Researcher: The binder covers a mostly helical surface, with adjoining loops, on an anti-sigma factor antagonist from Pseudomonadota.

The target is: MTEDFIHFDKNDELCIIYVSGEVDLSNSAEVRKTILSALKTTPEVVVNLAHVEYIDSSGIAAMVEGLQFANSHGKTFGLSKPSKQVRSILELARLDQVFRID

The starting 85-residue minibinder is: SYEFEKKLRGMLKPYIDKLRKVLAAIVKEFKSKNTDNKKLNKLLSQHAELMKKIFDTMEKEFKKRLHGKKVIRREKLKFIKKLLQ

Modelled complex:
């Protein structure tokens, strides 16, 4: 099996977390743990959403927890490349005004 | 249908109205010269809680009318796009 739901590339300054498919209650805990673990060891973390087809409130909560941790620890946390469908969900949440989204 | 969407909009309105107020406070904290991270993180928790209520309400109401995970997600996305207009 060569496809991963979640993986990351990192150096000492930046960790890019890649998520694919659908984020919901079945896997949002894994997303949350990966984000928080990356933030503990790296000053900047970005979640790449290019291959995410859907995200629900549990996935949004995972992203919010990442932002909360970053705010509390002087870290930088953002999102990148959401699809049109995922962007609509982020816009409903108005997270485009809260997160840096590239 | 129009009647279903009108009912669902009414059910979501109190959560969406409160979400807008919470978001305004979040944006204000981000723009502040002396951001209170404790206050900001409480507001972010409120935001996540409201998003959960919105999604749970949509899921519950769409499940009354539709079957199938992909069908429900497609219809929720269509509805969300209409809410943004």

Modeller: Every structure and binding effect here is a computed prediction, not a measurement. Each step is compared with the baseline, the best design so far.

Researcher: K69E changes a helix 3 lysine that forms salt bridges with target Glu22 and Asp24. What happens?

Modeller: The calculation is indifferent, so the baseline stays. The glutamate finds no lasting partner, suggesting those bridges contribute little.

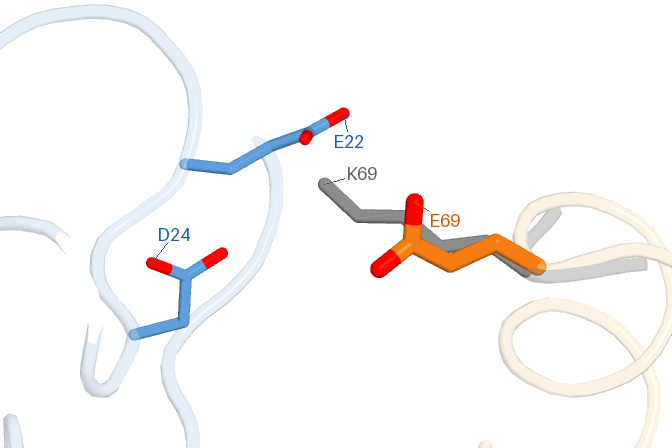
K69E near target Glu22 and Asp24, with the old side chain gray, the new orange and target residues blue. These views use one predicted model apiece and draw its polar contacts as dashes; the discussion ignores those that don't recur across predictions.

Researcher: And N41E? This helix 2 asparagine hydrogen-bonds to target Gln68 and Ser72.

Modeller: It is heavily disfavored by the calculation. No reliable binding arrangement emerges, perhaps because glutamate's side chain cannot donate hydrogen bonds as the amide does.

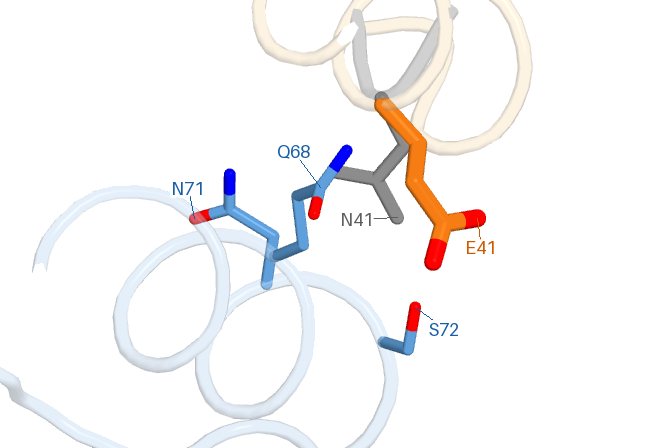
N41E overlaid on the baseline pose, with target Gln68, Asn71 and Ser72.

Researcher: F55R/R73E replaces a helix 2 phenylalanine against target Asp56, Ser57 and Ile89, and a helix 3 arginine contacting target Glu22, Asp24 and Tyr54.

Modeller: Expect a much weaker binder. Its placement is uncertain; lost hydrophobic packing or charge repulsion could be responsible.

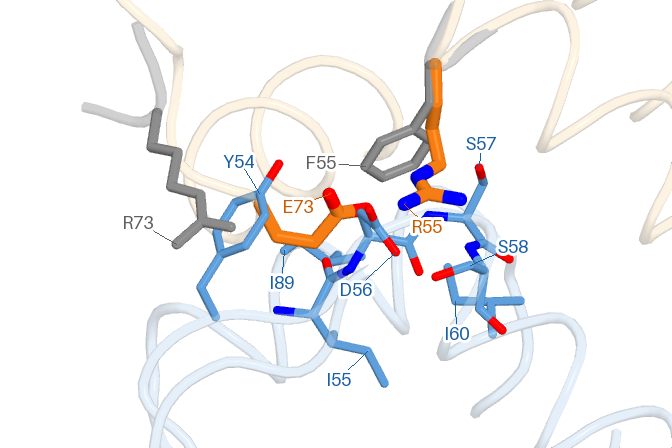
F55R/R73E overlaid on the baseline pose, with target Tyr54, Asp56, Ser57 and Ile89.

Researcher: What about A48E, where helix 2 rests against target Ala61?

Modeller: The calculation strongly disfavors it and cannot place the binder reliably. This spot probably lacks room for a long, charged side chain.

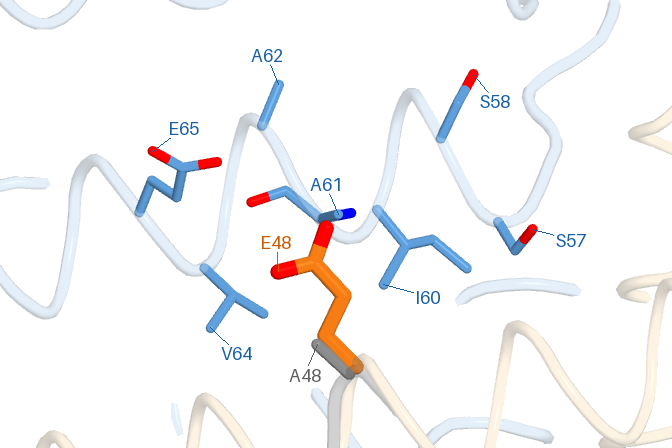
A48E overlaid on the baseline pose, with target Ala61, Val64 and Glu65.

Researcher: L84N changes a leucine near the end of helix 3, touching target Ser88, Glu91 and Leu92.

Modeller: This is favored by the calculation and becomes the baseline. Asparagine still touches target Glu91 and hydrogen-bonds to the backbone of Ser88 and Leu92, plausibly satisfying polar groups that leucine cannot.

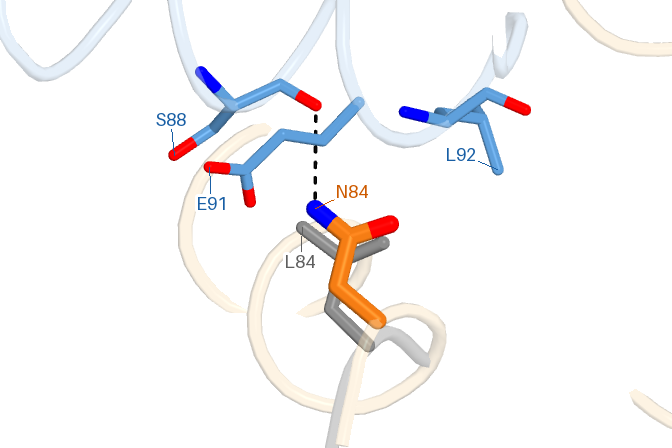
L84N beside target Ser88, Glu91 and Leu92.

Researcher: R20D reverses a positive charge on helix 1, close to target Arg94.

Modeller: The variant is expected to be a stronger binder and is carried forward. A salt bridge replaces the repulsion, which likely explains the gain. Binder Leu19 also gains contact with target Ala93 and Arg94, and binder Leu23 with target Gln97.

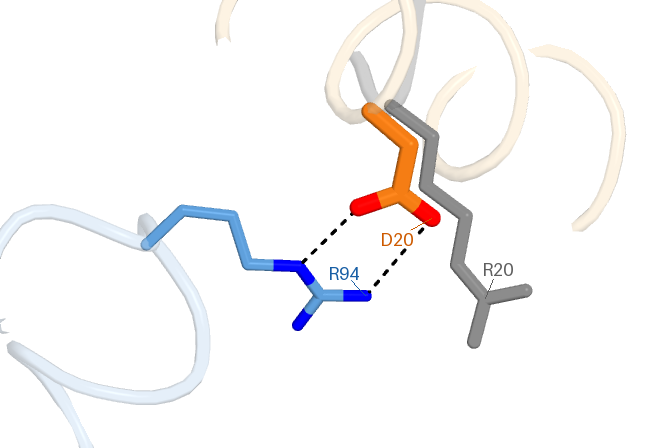
R20D beside target Arg94.

Researcher: How does R73V fare? In this baseline the arginine bridges to target Glu22 and lies against Tyr54.

Modeller: Predicted binding is about level, so arginine stays. Valine keeps only the tyrosine contact, which may suffice here.

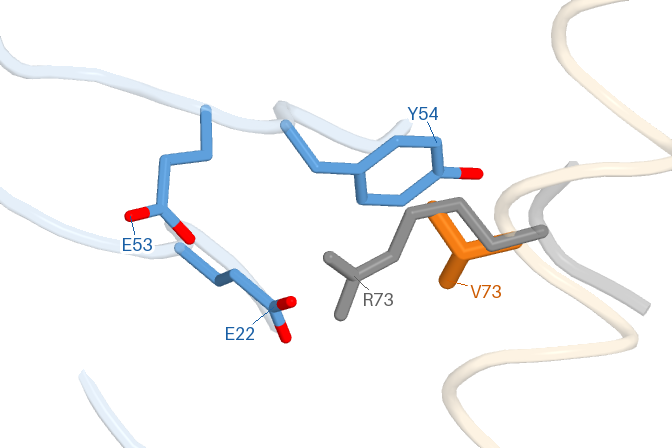
R73V with target Glu22, Glu53 and Tyr54.

Researcher: F55T removes the ring lying against target Asp56, Ser57 and Ile89.

Modeller: That step is disfavored by the calculation. Threonine reaches only target Ser57, and is probably too small to cover the hydrophobic surface at Ile89.

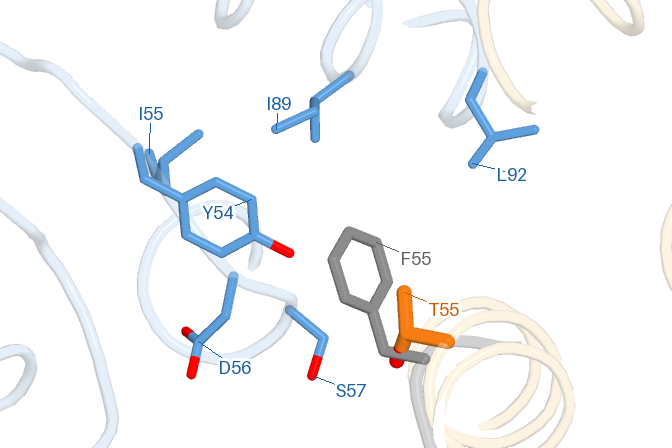
F55T with target Asp56, Ser57 and Ile89.

Researcher: D20Q/V27H changes two helix 1 residues: the aspartate paired with target Arg94 and a valine grazing target Gln97.

Modeller: A weaker binder is expected. Glutamine hardly reaches the arginine, and histidine has no stable contact. The lost salt bridge is a likely cause, though neither change is isolated.

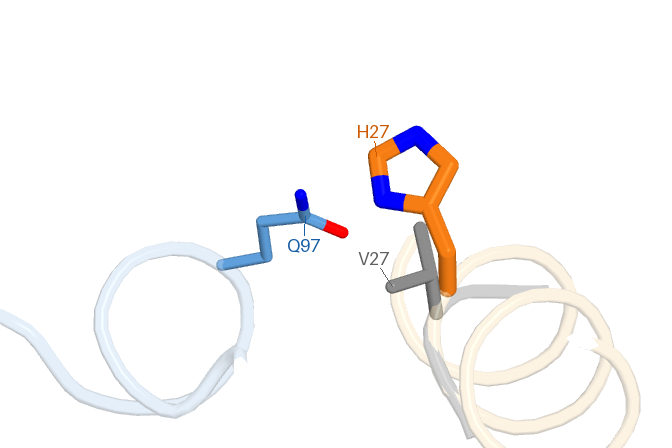
V27H near target Gln97.

Researcher: L19F enlarges the helix 1 leucine against target Ala93 and Arg94.

Modeller: The calculation disfavors it. Phenylalanine touches the same residues, so the contacts leave this unexplained.

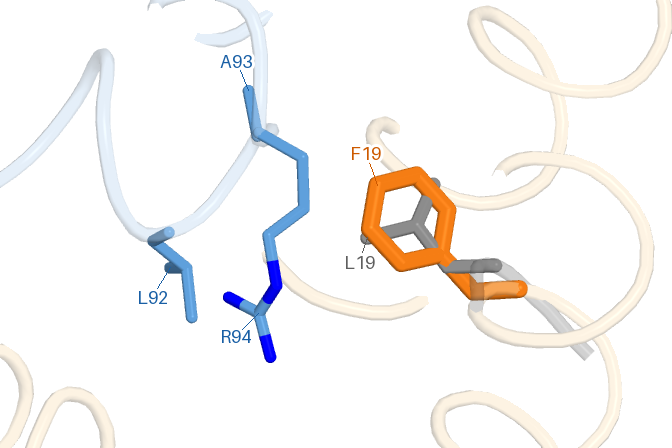
L19F with target Leu92, Ala93 and Arg94.

Researcher: And I54E, at a helix 2 isoleucine just brushing target Leu92?

Modeller: It is neither favored nor disfavored, and is not kept. Glutamate settles against that leucine, while gains and losses elsewhere may cancel.

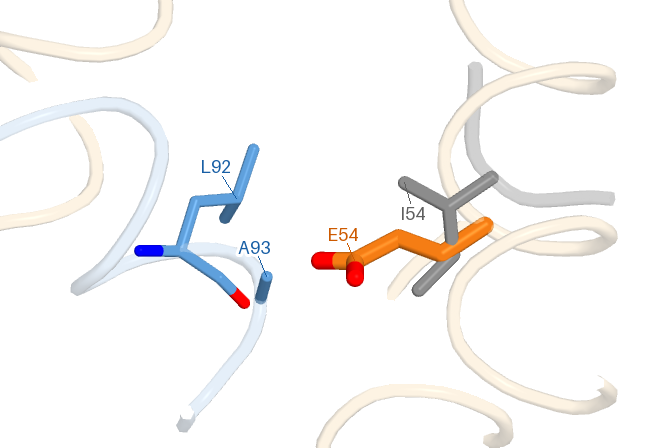
I54E beside target Leu92 and Ala93.

Researcher: F30Q/K76M replaces a helix 1 phenylalanine touching target Leu67, Asn71 and Val98, and a helix 3 lysine hydrogen-bonded to target Tyr54.

Modeller: The pair is favored by the calculation, and both join the baseline. Glutamine hydrogen-bonds to the backbone of target Val98, while methionine only skims Tyr54. The new bond may help, but neither change can be credited alone.

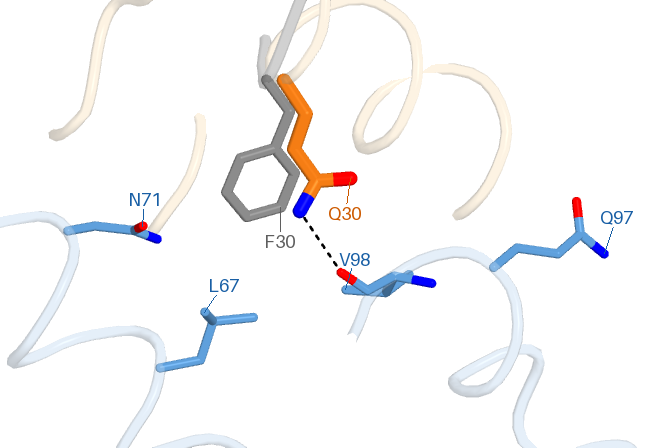
F30Q with target Leu67, Asn71 and Val98.

Researcher: K52R changes a helix 2 lysine that scarcely reaches target Ser57.

Modeller: Expected binding is similar, and the baseline holds. Arginine stays equally peripheral, presumably adding little.

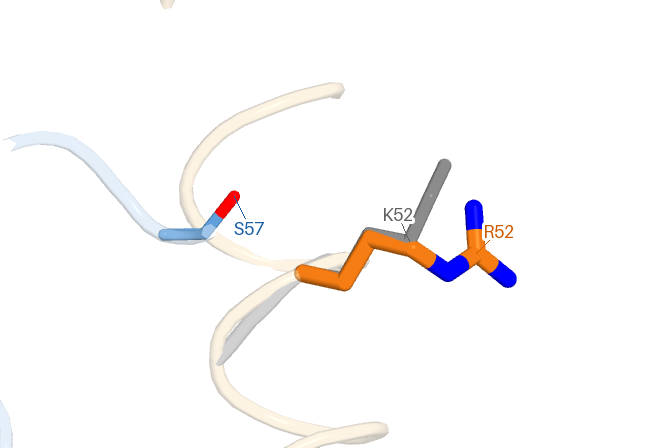
K52R near target Ser57.

Researcher: What of R73Q? The arginine now bridges to target Glu22 and Asp24 and rests on Tyr54.

Modeller: This is expected to be a far weaker binder. Glutamine touches target Tyr54 and Ile89 and hydrogen-bonds to Gln85 and the Ile55 backbone. Valine is tolerated in an earlier baseline, so lost charge alone is a doubtful explanation. The new bonds may shift the binder, since helices 1 and 2 lose some contacts.

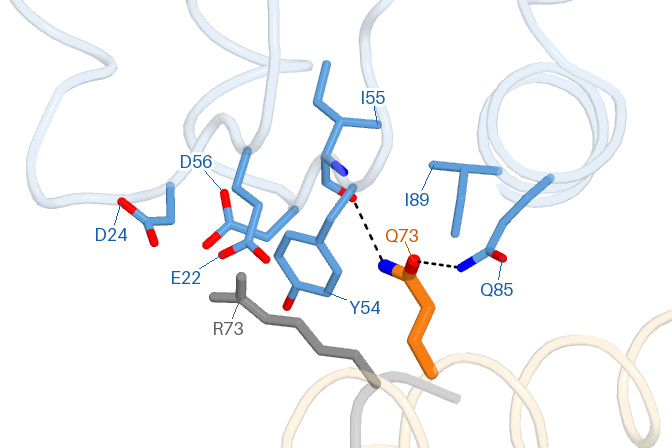
R73Q with target Tyr54, Ile55, Gln85 and Ile89.

Researcher: V71A trims a helix 3 valine with no persistent target contact.

Modeller: The calculation has no preference, so valine remains. Alanine likewise stays clear of the target, which probably explains why.

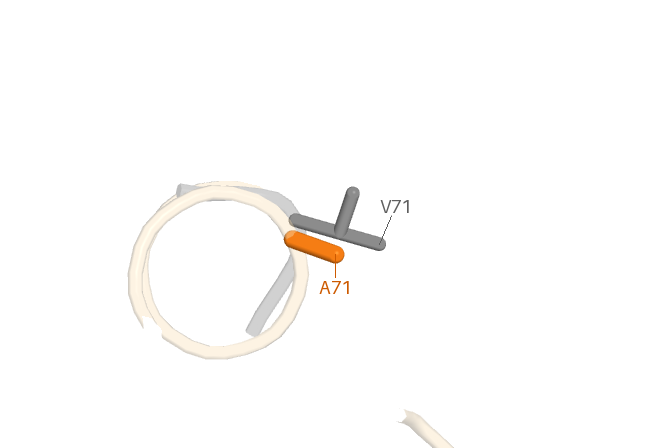
V71A, with no target residue close enough to draw.

Researcher: N84Y replaces the asparagine now touching target Glu91 and hydrogen-bonded to the Ser88 backbone.

Modeller: It is disfavored by the calculation. Tyrosine contacts target Glu91 and hydrogen-bonds to Arg94 and the Leu92 backbone. Like the original leucine, it lacks the bond to Ser88, which may be the one that matters.

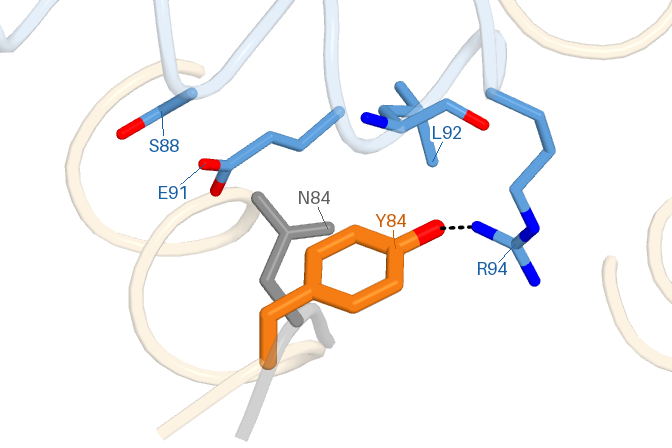
N84Y with target Ser88, Glu91, Leu92 and Arg94.

Researcher: T35V/H47N changes a loop threonine without a steady partner, and a helix 2 histidine that touches target Leu95 and hydrogen-bonds to the Ala93 backbone.

Modeller: An equally strong binder is expected, and neither change is kept. Valine remains unengaged, while asparagine reproduces both histidine contacts, apparently well enough.

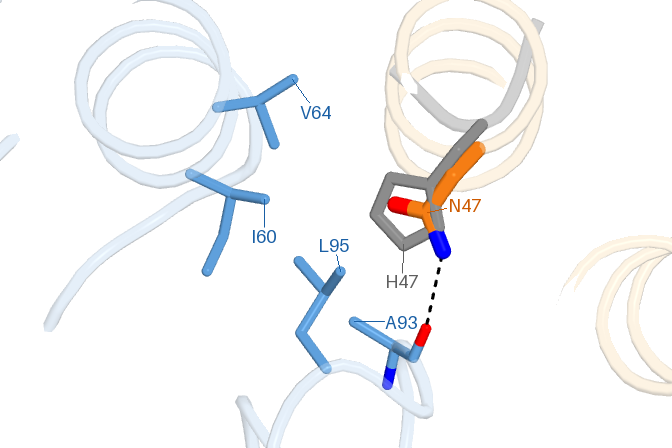
H47N with target Ala93 and Leu95.

Researcher: L44K/A48L changes helix 2, where the leucine sits against target Val64, Leu67 and Gln68, and the alanine now grazes Val64.

Modeller: The calculation sharply disfavors the pair. Lysine keeps only target Gln68, the new leucine meets target Ala61 and Val64, and binder Ile26 and Gln30 lose target Val98. Charge on a hydrophobic patch, or bulk wedging the helices apart, could be the cause.

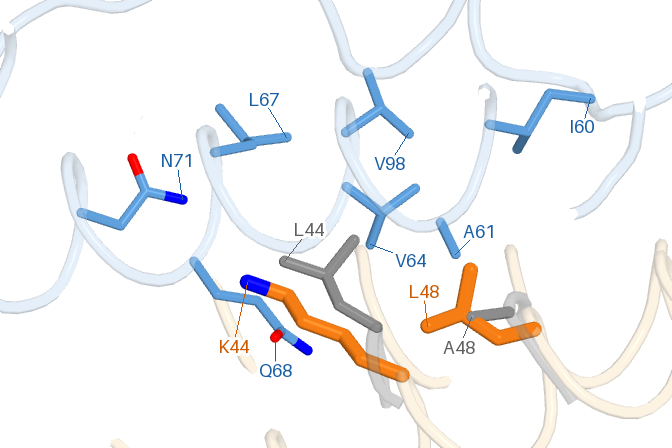
L44K/A48L with target Ala61, Val64, Leu67 and Gln68.

Researcher: Which design ranks highest overall?

Modeller: The one carrying R20D/F30Q/K76M/L84N. It is expected to be a much stronger binder than the start, and its interface is confidently predicted.

Its sequence is: SYEFEKKLRGMLKPYIDKLDKVLAAIVKEQKSKNTDNKKLNKLLSQHAELMKKIFDTMEKEFKKRLHGKKVIRREMLKFIKKLNQ

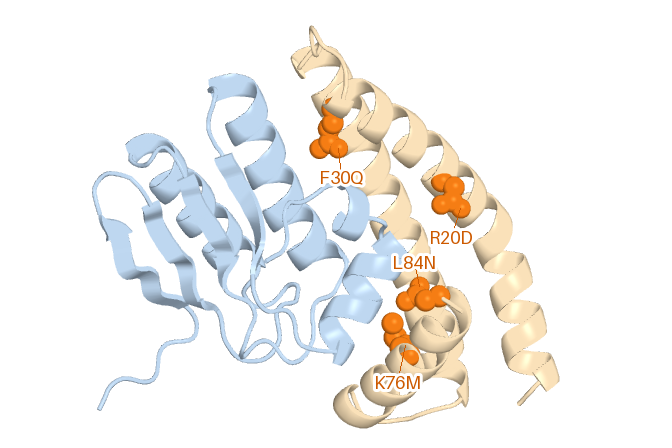
The final complex, with the target pale blue, the binder pale orange and side chains differing from the start as orange spheres.

Researcher: What does this target want from a binder?

Modeller: The predictions favor a hydrophobic center with well-matched polar edges. On binder helix 2, that means a large hydrophobic residue like Phe55, a small one like Ala48, probably Leu44, and Asn41 for hydrogen bonds around target Gln68. Binder Met51, Leu77 and Ile80 add packing, though no step tests them.

At the edges, they favor an acid at binder position 20 facing target Arg94, and a short amide at binder position 84 reaching the target backbone. Binder Gln30 and Met76 are supported only as a pair. Binder position 73, against target Tyr54, accepts arginine or, in an earlier baseline, valine.

On the binder, the predictions argue against glutamate at 41 or 48, threonine at 55, glutamine at 73, and aromatic replacements at 19 or 84.